Tuning a nanobody against a fungal RING-type domain protein

The target was a RING-type domain-containing protein from sordariomyceta, and the sequence used may be only one domain of it. The site in question combined several helices with neighbouring strands and loops, and offered a mixture of charged and hydrophobic side chains.

Target sequence: MSTCKICSQELIIELDPEDFNEATSSAAGGSSTSVPDDLLLTCGCHFHWQCFLDESPQIVTSLACPSCNRFVGSTSTTLEGAQQLQVLTKYHNEGGIQVDLDVLPLIKEEAYLVANPAARPARAFMTMCSEGDVGGIIELLKAIEEDEDDDEGSMSSAELLRYQDPLDGMKTGLHIAIEKSREEAVWLLLWLASSVPTAAFPAEVSQASQAMGQGRDTARGPDIRGLRDEQERTARDIAATMGNTWAGFLATGLLEV

Starting nanobody (VHH): EVQLVESGGRLVRTGGSLRLSCAASGLTDKYFVMSWFRQAPGKEREVVADIRWLSGIAWHADFVKGRFTISRDNAKNTVYLQMNSLKPEDTAVYYCARKEGWDSPRADHWGQGTQVTVSS

Folding the sequences together gives this model.
Amino acid sequence: MSTCKICSQELIIELDPEDFNEATSSAAGGSSTSVPDDLLLTCGCHFHWQCFLDESPQIVTSLACPSCNRFVGSTSTTLEGAQQLQVLTKYHNEGGIQVDLDVLPLIKEEAYLVANPAARPARAFMTMCSEGDVGGIIELLKAIEEDEDDDEGSMSSAELLRYQDPLDGMKTGLHIAIEKSREEAVWLLLWLASSVPTAAFPAEVSQASQAMGQGRDTARGPDIRGLRDEQERTARDIAATMGNTWAGFLATGLLEV
Amino acid sequence: EVQLVESGGRLVRTGGSLRLSCAASGLTDKYFVMSWFRQAPGKEREVVADIRWLSGIAWHADFVKGRFTISRDNAKNTVYLQMNSLKPEDTAVYYCARKEGWDSPRADHWGQGTQVTVSS
Repeated sequence: MSTCKICSQELIIELDPEDFNEATSSAAGGSSTSVPDDLLLTCGCHFHWQCFLDESPQIVTSLACPSCNRFVGSTSTTLEGAQQLQVLTKYHNEGGIQVDLDVLPLIKEEAYLVANPAARPARAFMTMCSEGDVGGIIELLKAIEEDEDDDEGSMSSAELLRYQDPLDGMKTGLHIAIEKSREEAVWLLLWLASSVPTAAFPAEVSQASQAMGQGRDTARGPDIRGLRDEQERTARDIAATMGNTWAGFLATGLLEV
Repeated sequence: EVQLVESGGRLVRTGGSLRLSCAASGLTDKYFVMSWFRQAPGKEREVVADIRWLSGIAWHADFVKGRFTISRDNAKNTVYLQMNSLKPEDTAVYYCARKEGWDSPRADHWGQGTQVTVSS
């Protein structure tokens, strides 16, 4: 029987904590319902997910098991021949068993957020840009603007739109939206944070943006088309490597400051 | 403390409809996913649907697509599962759950469940 190496408890999560009185007749009580929570590292140590995640700052620097200190990293080869690090696990949870789950991206994110808690909205924003979730971007901006006057340490909407991701090559939301071929998200980001003329936008993008009440005001920060990732590329530079996917945008100069 | 309470489960006939509710309390941020899971007797739990709290973007498992719809009401802190065209194999305890963050591989809070029974 294995237990979590951090807390020494059974590798489950109790779902129905205490419904019966332990004072009498506890044998006649209702049943407990639980789900597995068993993260297994290659060294053979077992953890609850949250117990392991809480050690993220240490693990991302060492790639060592937080209990036995053995190296648990490995390398994989991309299709282009490059080597990248991974931390492969076997994770049994409420959804079944996931073999070869690479937890390194997840613990990097957690360690980053521990050190940069104000960046949580920015992490959500980058995911929305990657997935083309234009409705989510609008709702996030509304939520940020409602809170801006109440919190000194929070990220403004202007900062959010121009966030550069230290976990992914200092890319902006525009870089990622281009890379993932998210045309609607690209239009929205250009509306919100570029000097592209209003007449260049599709009517549905203009109508949706105006309905949310957000103006086109690039004075709150740089035109996002000019921002560069850590390889000194603009989003236009990425678009140019993607064949005909962005040909219309490139031909009309929409991605150029 | 986050607490989740499901309601609305009952006995319905095959082909019927049912709406489950999950009342949430203790929510302190907006950057989470709410999920419905179900567990039939002798089986492991399985995810039925997810919804991003902030944006309302939903995902549904293939075995319920077109029949079930997850939704939420921000003002009431409530998540719903509209269940149409019910089948006997939909008989299960349905659980509401919260996933902190948008990429978490597991839920961190669970409700007590509500029983749905679909009779032939």

Every structure and outcome here came from computation, and none was confirmed by experiment. Numbering is sequential along each chain, with no antibody scheme applied. Each trial was made from, and compared with, the best design so far, called the parent. The starting nanobody could not be placed reliably on the target.

Trial 1 was K30W in the binder's CDR1, and the predicted verdict was an impaired binder. A flexible positive side chain became a bulky aromatic one. Neither version had a trustworthy position on the target, so no contact explained the loss.

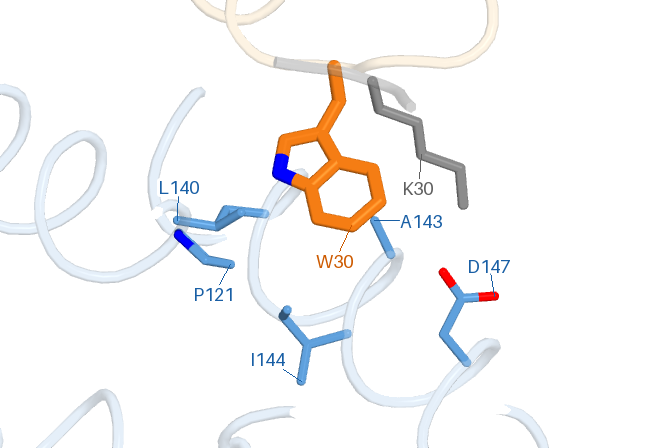
K30W, with the old side chain in gray, the new one in orange, and target residues P121, L140, A143, I144 and D147 in blue. Throughout, dashed lines are the polar contacts of just the one model drawn; the description keeps to bonds found in a majority of the models.

In trial 2, Y31H in CDR1 left the nanobody a weaker binder in the prediction. Histidine kept a ring but made it smaller and more polar. The placement stayed uncertain, and tyrosine was retained.

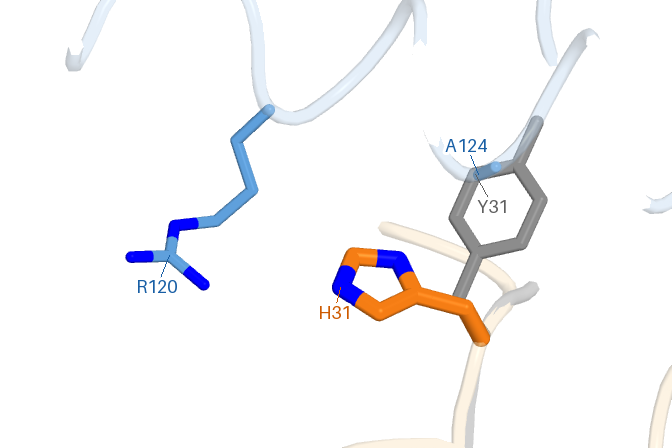
Y31H near target R120 and A124, with the old binder laid onto the new pose.

Relative to the parent, R106I in CDR3 made a poorer predicted binder in trial 3. It traded a long cation for a branched hydrocarbon, again without a dependable interface to interpret.

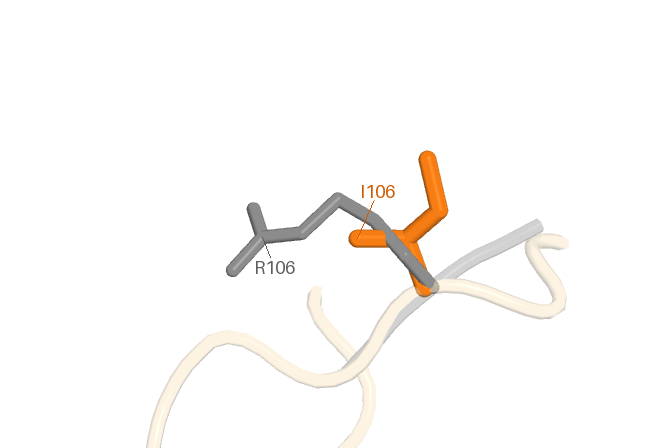
R106I, with the old binder overlaid on the new pose and no target residue close enough to draw.

The computed outcome of trial 4, R52K in CDR2, was a loss of target engagement. Lysine preserved the charge but gave up arginine's broad hydrogen-bonding group. With the complex unsettled, I could not tell whether that was the cause.

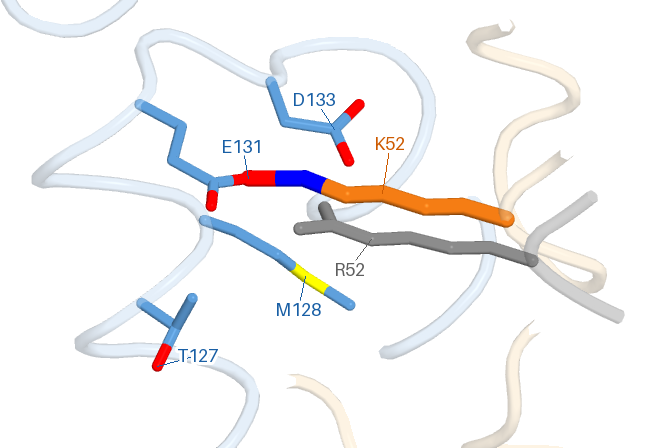
R52K beside target T127, M128, E131 and D133.

Predicted binding after Y31Q, trial 5, was weaker. This time an amide replaced the CDR1 ring altogether. Like histidine, it did worse than tyrosine and gave no credible placement.

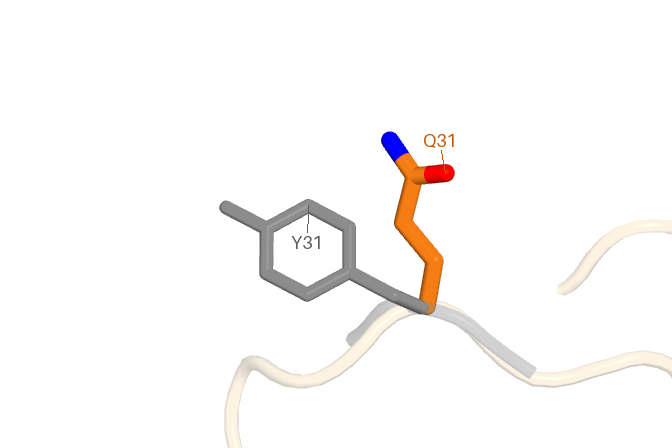
Y31Q, with the old binder superimposed on the new pose and no target residue within drawing range.

Trial 6 combined Y31I and R106I, giving what was expected to be a poorer binder than the parent. Isoleucine in both CDR1 and CDR3 did not settle the complex. R106I had already lost alone, so the effect of Y31I remained unknown.

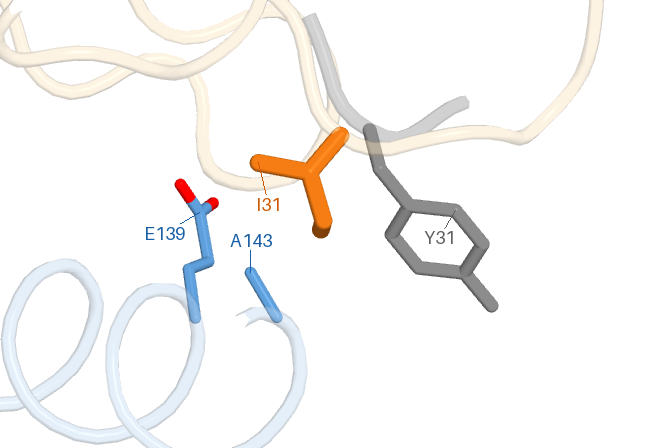
Y31I near target E139 and A143, with the old binder laid onto the new pose.

Trial 7 paired W102D with A107P in CDR3, and the computed verdict was an impaired binder. One mutation replaced a large ring with an acid, while the other constrained the backbone. Their effects could not be separated, and there were no reliable contacts to consult.

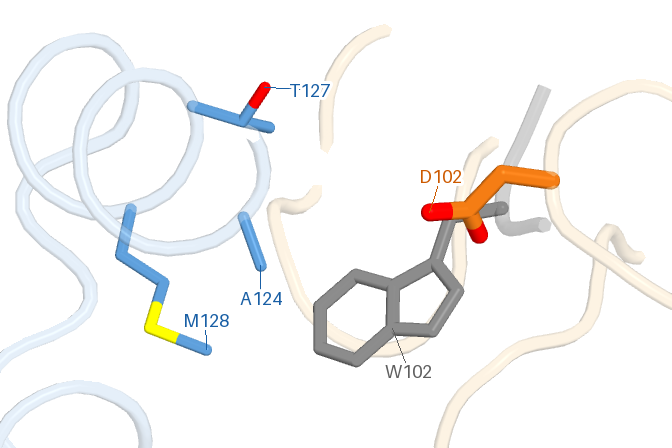
W102D beside target A124, T127 and M128.

In trial 8, V33Y left a weaker predicted binder. It added bulk and a hydroxyl to CDR1, but the binding mode remained undefined and valine stayed.

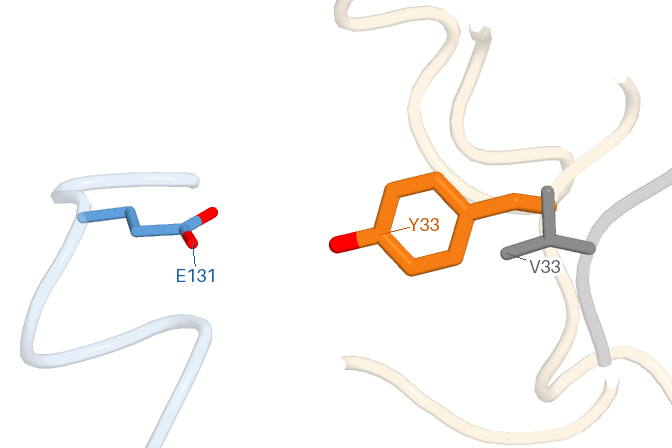
V33Y beside target E131.

Compared with the parent, S55Y in trial 9 made a poorer modelled binder. A small CDR2 side chain became a large aromatic one, with no firm geometry to show why that hurt.

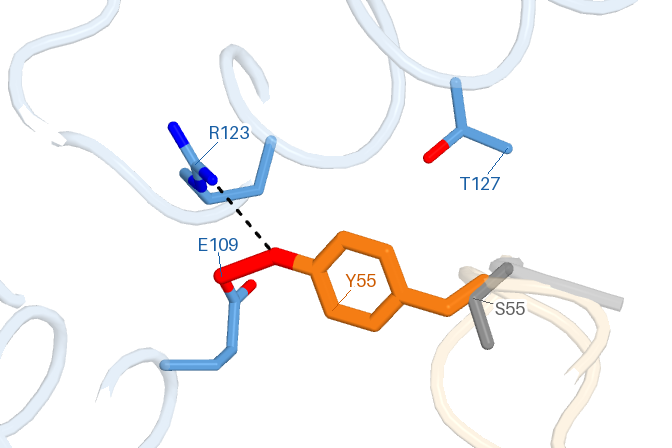
S55Y near target E109, R123 and T127, with the old binder overlaid on the new pose.

For L54V, trial 10, the predicted outcome was a loss of engagement. This CDR2 position stayed hydrophobic but lost some reach. The nanobody still lacked a convincing position on the target.

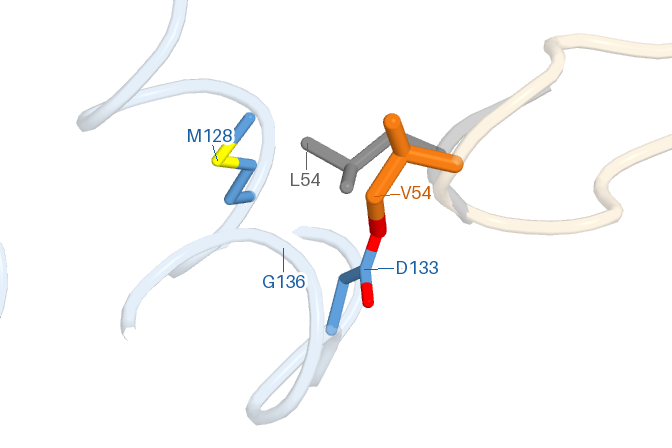
L54V near target M128, D133 and G136, with the old binder superimposed on the new pose.

Binding after R106W, trial 11, was computed to be weaker. An aromatic replacement for this CDR3 arginine had now lost, as had an aliphatic one. That suggested its charge might matter, although neither variant supplied contacts to support the idea. The starting sequence was still the parent.

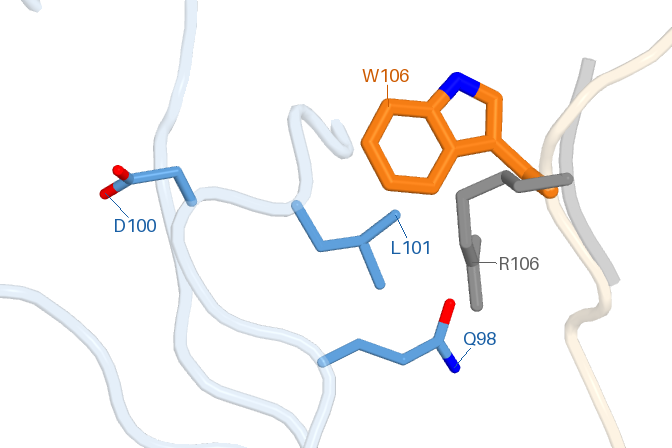
R106W near target Q98, D100 and L101, with the old binder laid onto the new pose.

Trial 12 put G101H into CDR3, giving what was expected to be a far better binder than the parent. For the first time the nanobody had a well-defined position, yet H101 only grazed E110 and R120 on the target's helices. Such light contact hardly explained so large a gain. One possibility was that replacing flexible glycine restricted the loop and helped its other residues line up with the target. G101H was carried forward.

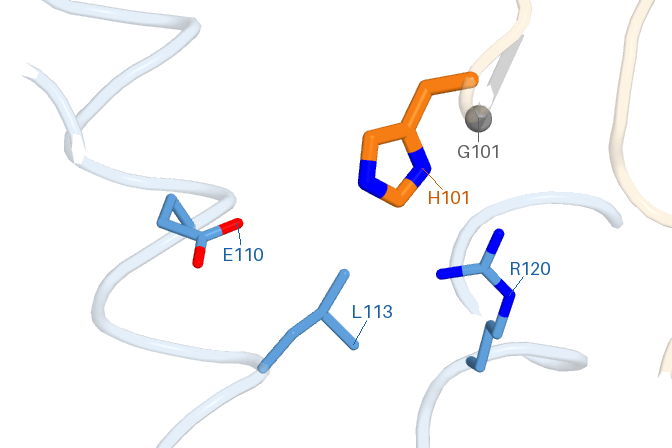
G101H beside target E110, L113 and R120.

Trial 13 was R52L in CDR2, and the predicted verdict was a severely impaired binder. In the parent, R52 formed a salt bridge with target E131. Leucine could not make that pairing, and the whole placement became uncertain again. Lysine had also lost here, though in an earlier parent, so arginine's reach and shape may have mattered along with its charge. R52 stayed.

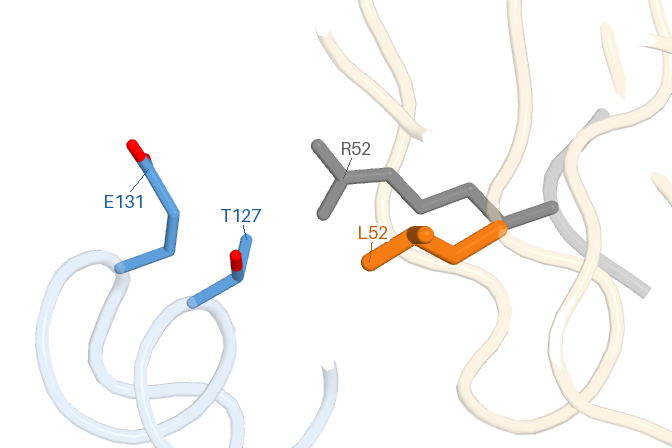
R52L beside target T127 and E131.

In trial 14, A107K left a far weaker predicted binder. The backbone of A107 in CDR3 had hydrogen-bonded to E94 in a target loop, whereas the mutant had no reliable placement. Lysine near glutamate can look attractive, but a backbone bond needs a close approach, which the longer side chain may have obstructed. Alanine was kept.

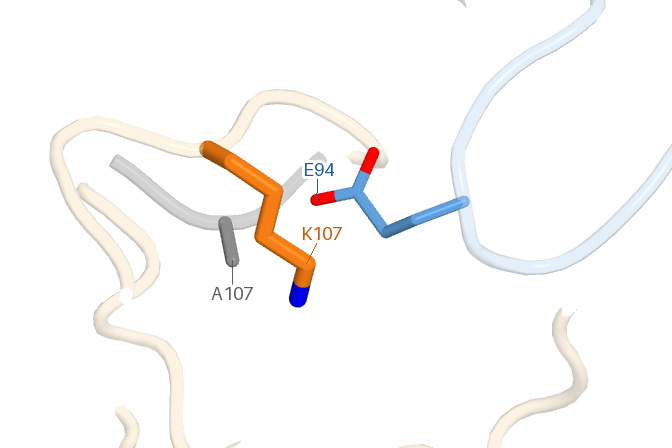
A107K beside target E94.

Relative to the parent, S55T in CDR2 made a better predicted binder in trial 15. Serine had hydrogen-bonded to target D133, while threonine rested against G136 in a target helix. Binder L54 also lost its packing with target M128. Glycine leaves a helix surface exposed, so a plausible reading was that an extra methyl fitted there, where the earlier tyrosine may have been too large. S55T joined the parent.

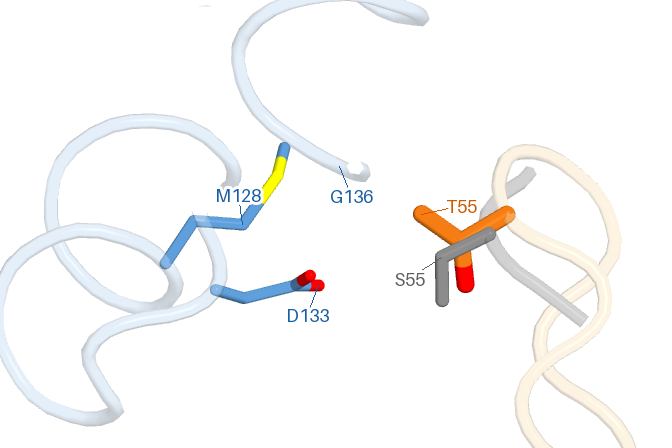
S55T beside target M128, D133 and G136.

The modelled outcome of trial 16, D103S in CDR3, was improved engagement. The aspartate had sat close to target E109, putting two negative charges together. Serine made only light contact with target L106 and E109, so the gain probably came from relieving repulsion. The mutation was kept, although binder Q112 lost its packing against target F20.

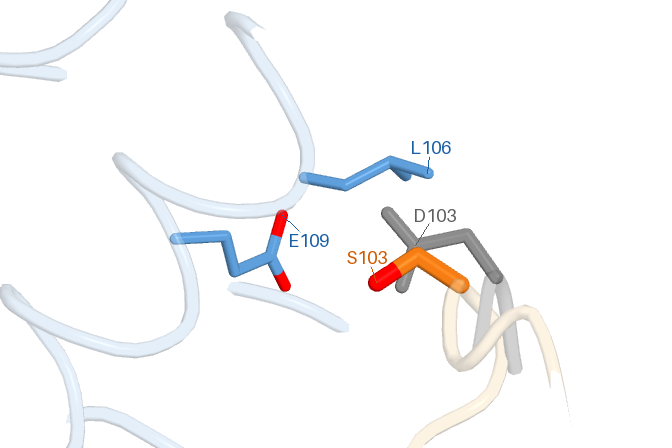
D103S beside target L106 and E109.

After I57L and E100D together, trial 17, predicted binding was stronger. In CDR2, I57 had brushed target D133, while leucine had no consistent partner. In CDR3, D100 preserved both the salt bridge and the backbone hydrogen bond that E100 had made with target R120. Elsewhere, binder K30 gained a salt bridge to target E146, and binder R106 stopped packing against target I13. The shorter acid may have shifted how the nanobody sat, but neither mutation was tested alone, so neither could take the credit. Both were kept.

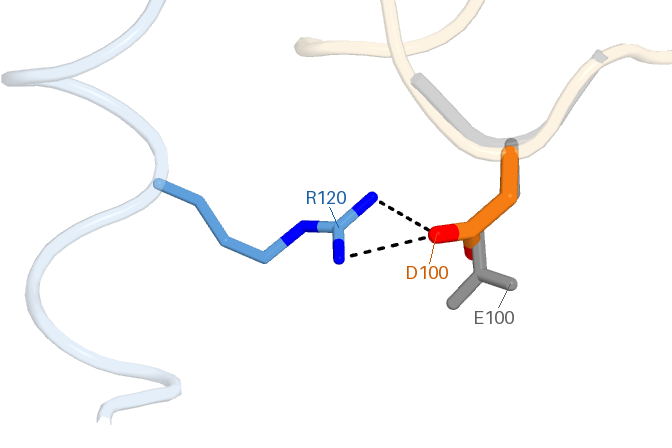
E100D beside target R120.

The best design overall carried S55T, I57L, E100D, G101H and D103S. It was predicted to bind far better than the start, and its interface was modelled with confidence.

Final nanobody: EVQLVESGGRLVRTGGSLRLSCAASGLTDKYFVMSWFRQAPGKEREVVADIRWLTGLAWHADFVKGRFTISRDNAKNTVYLQMNSLKPEDTAVYYCARKDHWSSPRADHWGQGTQVTVSS

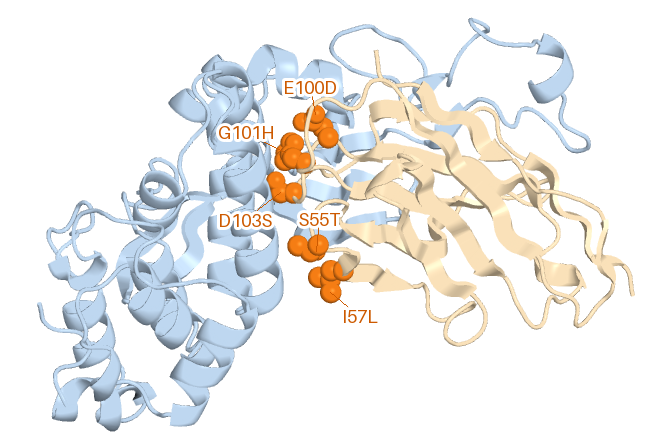
The whole final complex, with the target in pale blue, the binder in pale orange and the mutated side chains as orange spheres.

For this target, the predictions favored matched charges around hydrophobic packing. Binder acids D29 and D100 paired with target R120, while binder K30, R52 and R106 paired with target E146, E131 and D37, respectively. Rings covered the helices: binder Y31 lay against target R120, P121 and L140, H101 against target E110 and L113, and W102 against target A124, T127 and M128. In CDR2, hydrophobic L54 met target L140, and compact T55 met target G136.

They also favored a close fit further along CDR3. Binder P105 nestled against target W49, Y91 and L106, and backbone hydrogen bonds linked P105 and A107 to target N93 and E94. The framework contributed too, though it was never mutated: F37 and W110 met target E94, E44 bonded to target H92, R45 lay on target V35, and Q112 bonded to target T24 and was back against target F20.

The preferred choices were histidine over glycine at binder position 101, threonine at 55, and a small neutral residue at 103, facing target E109. The clearest things to avoid were removing the arginine at 52 and putting lysine at 107. The replacements tried at 30, 31, 33, 54 and 106 were also disfavored, but they came before a reliable complex existed and said less about what those positions could tolerate.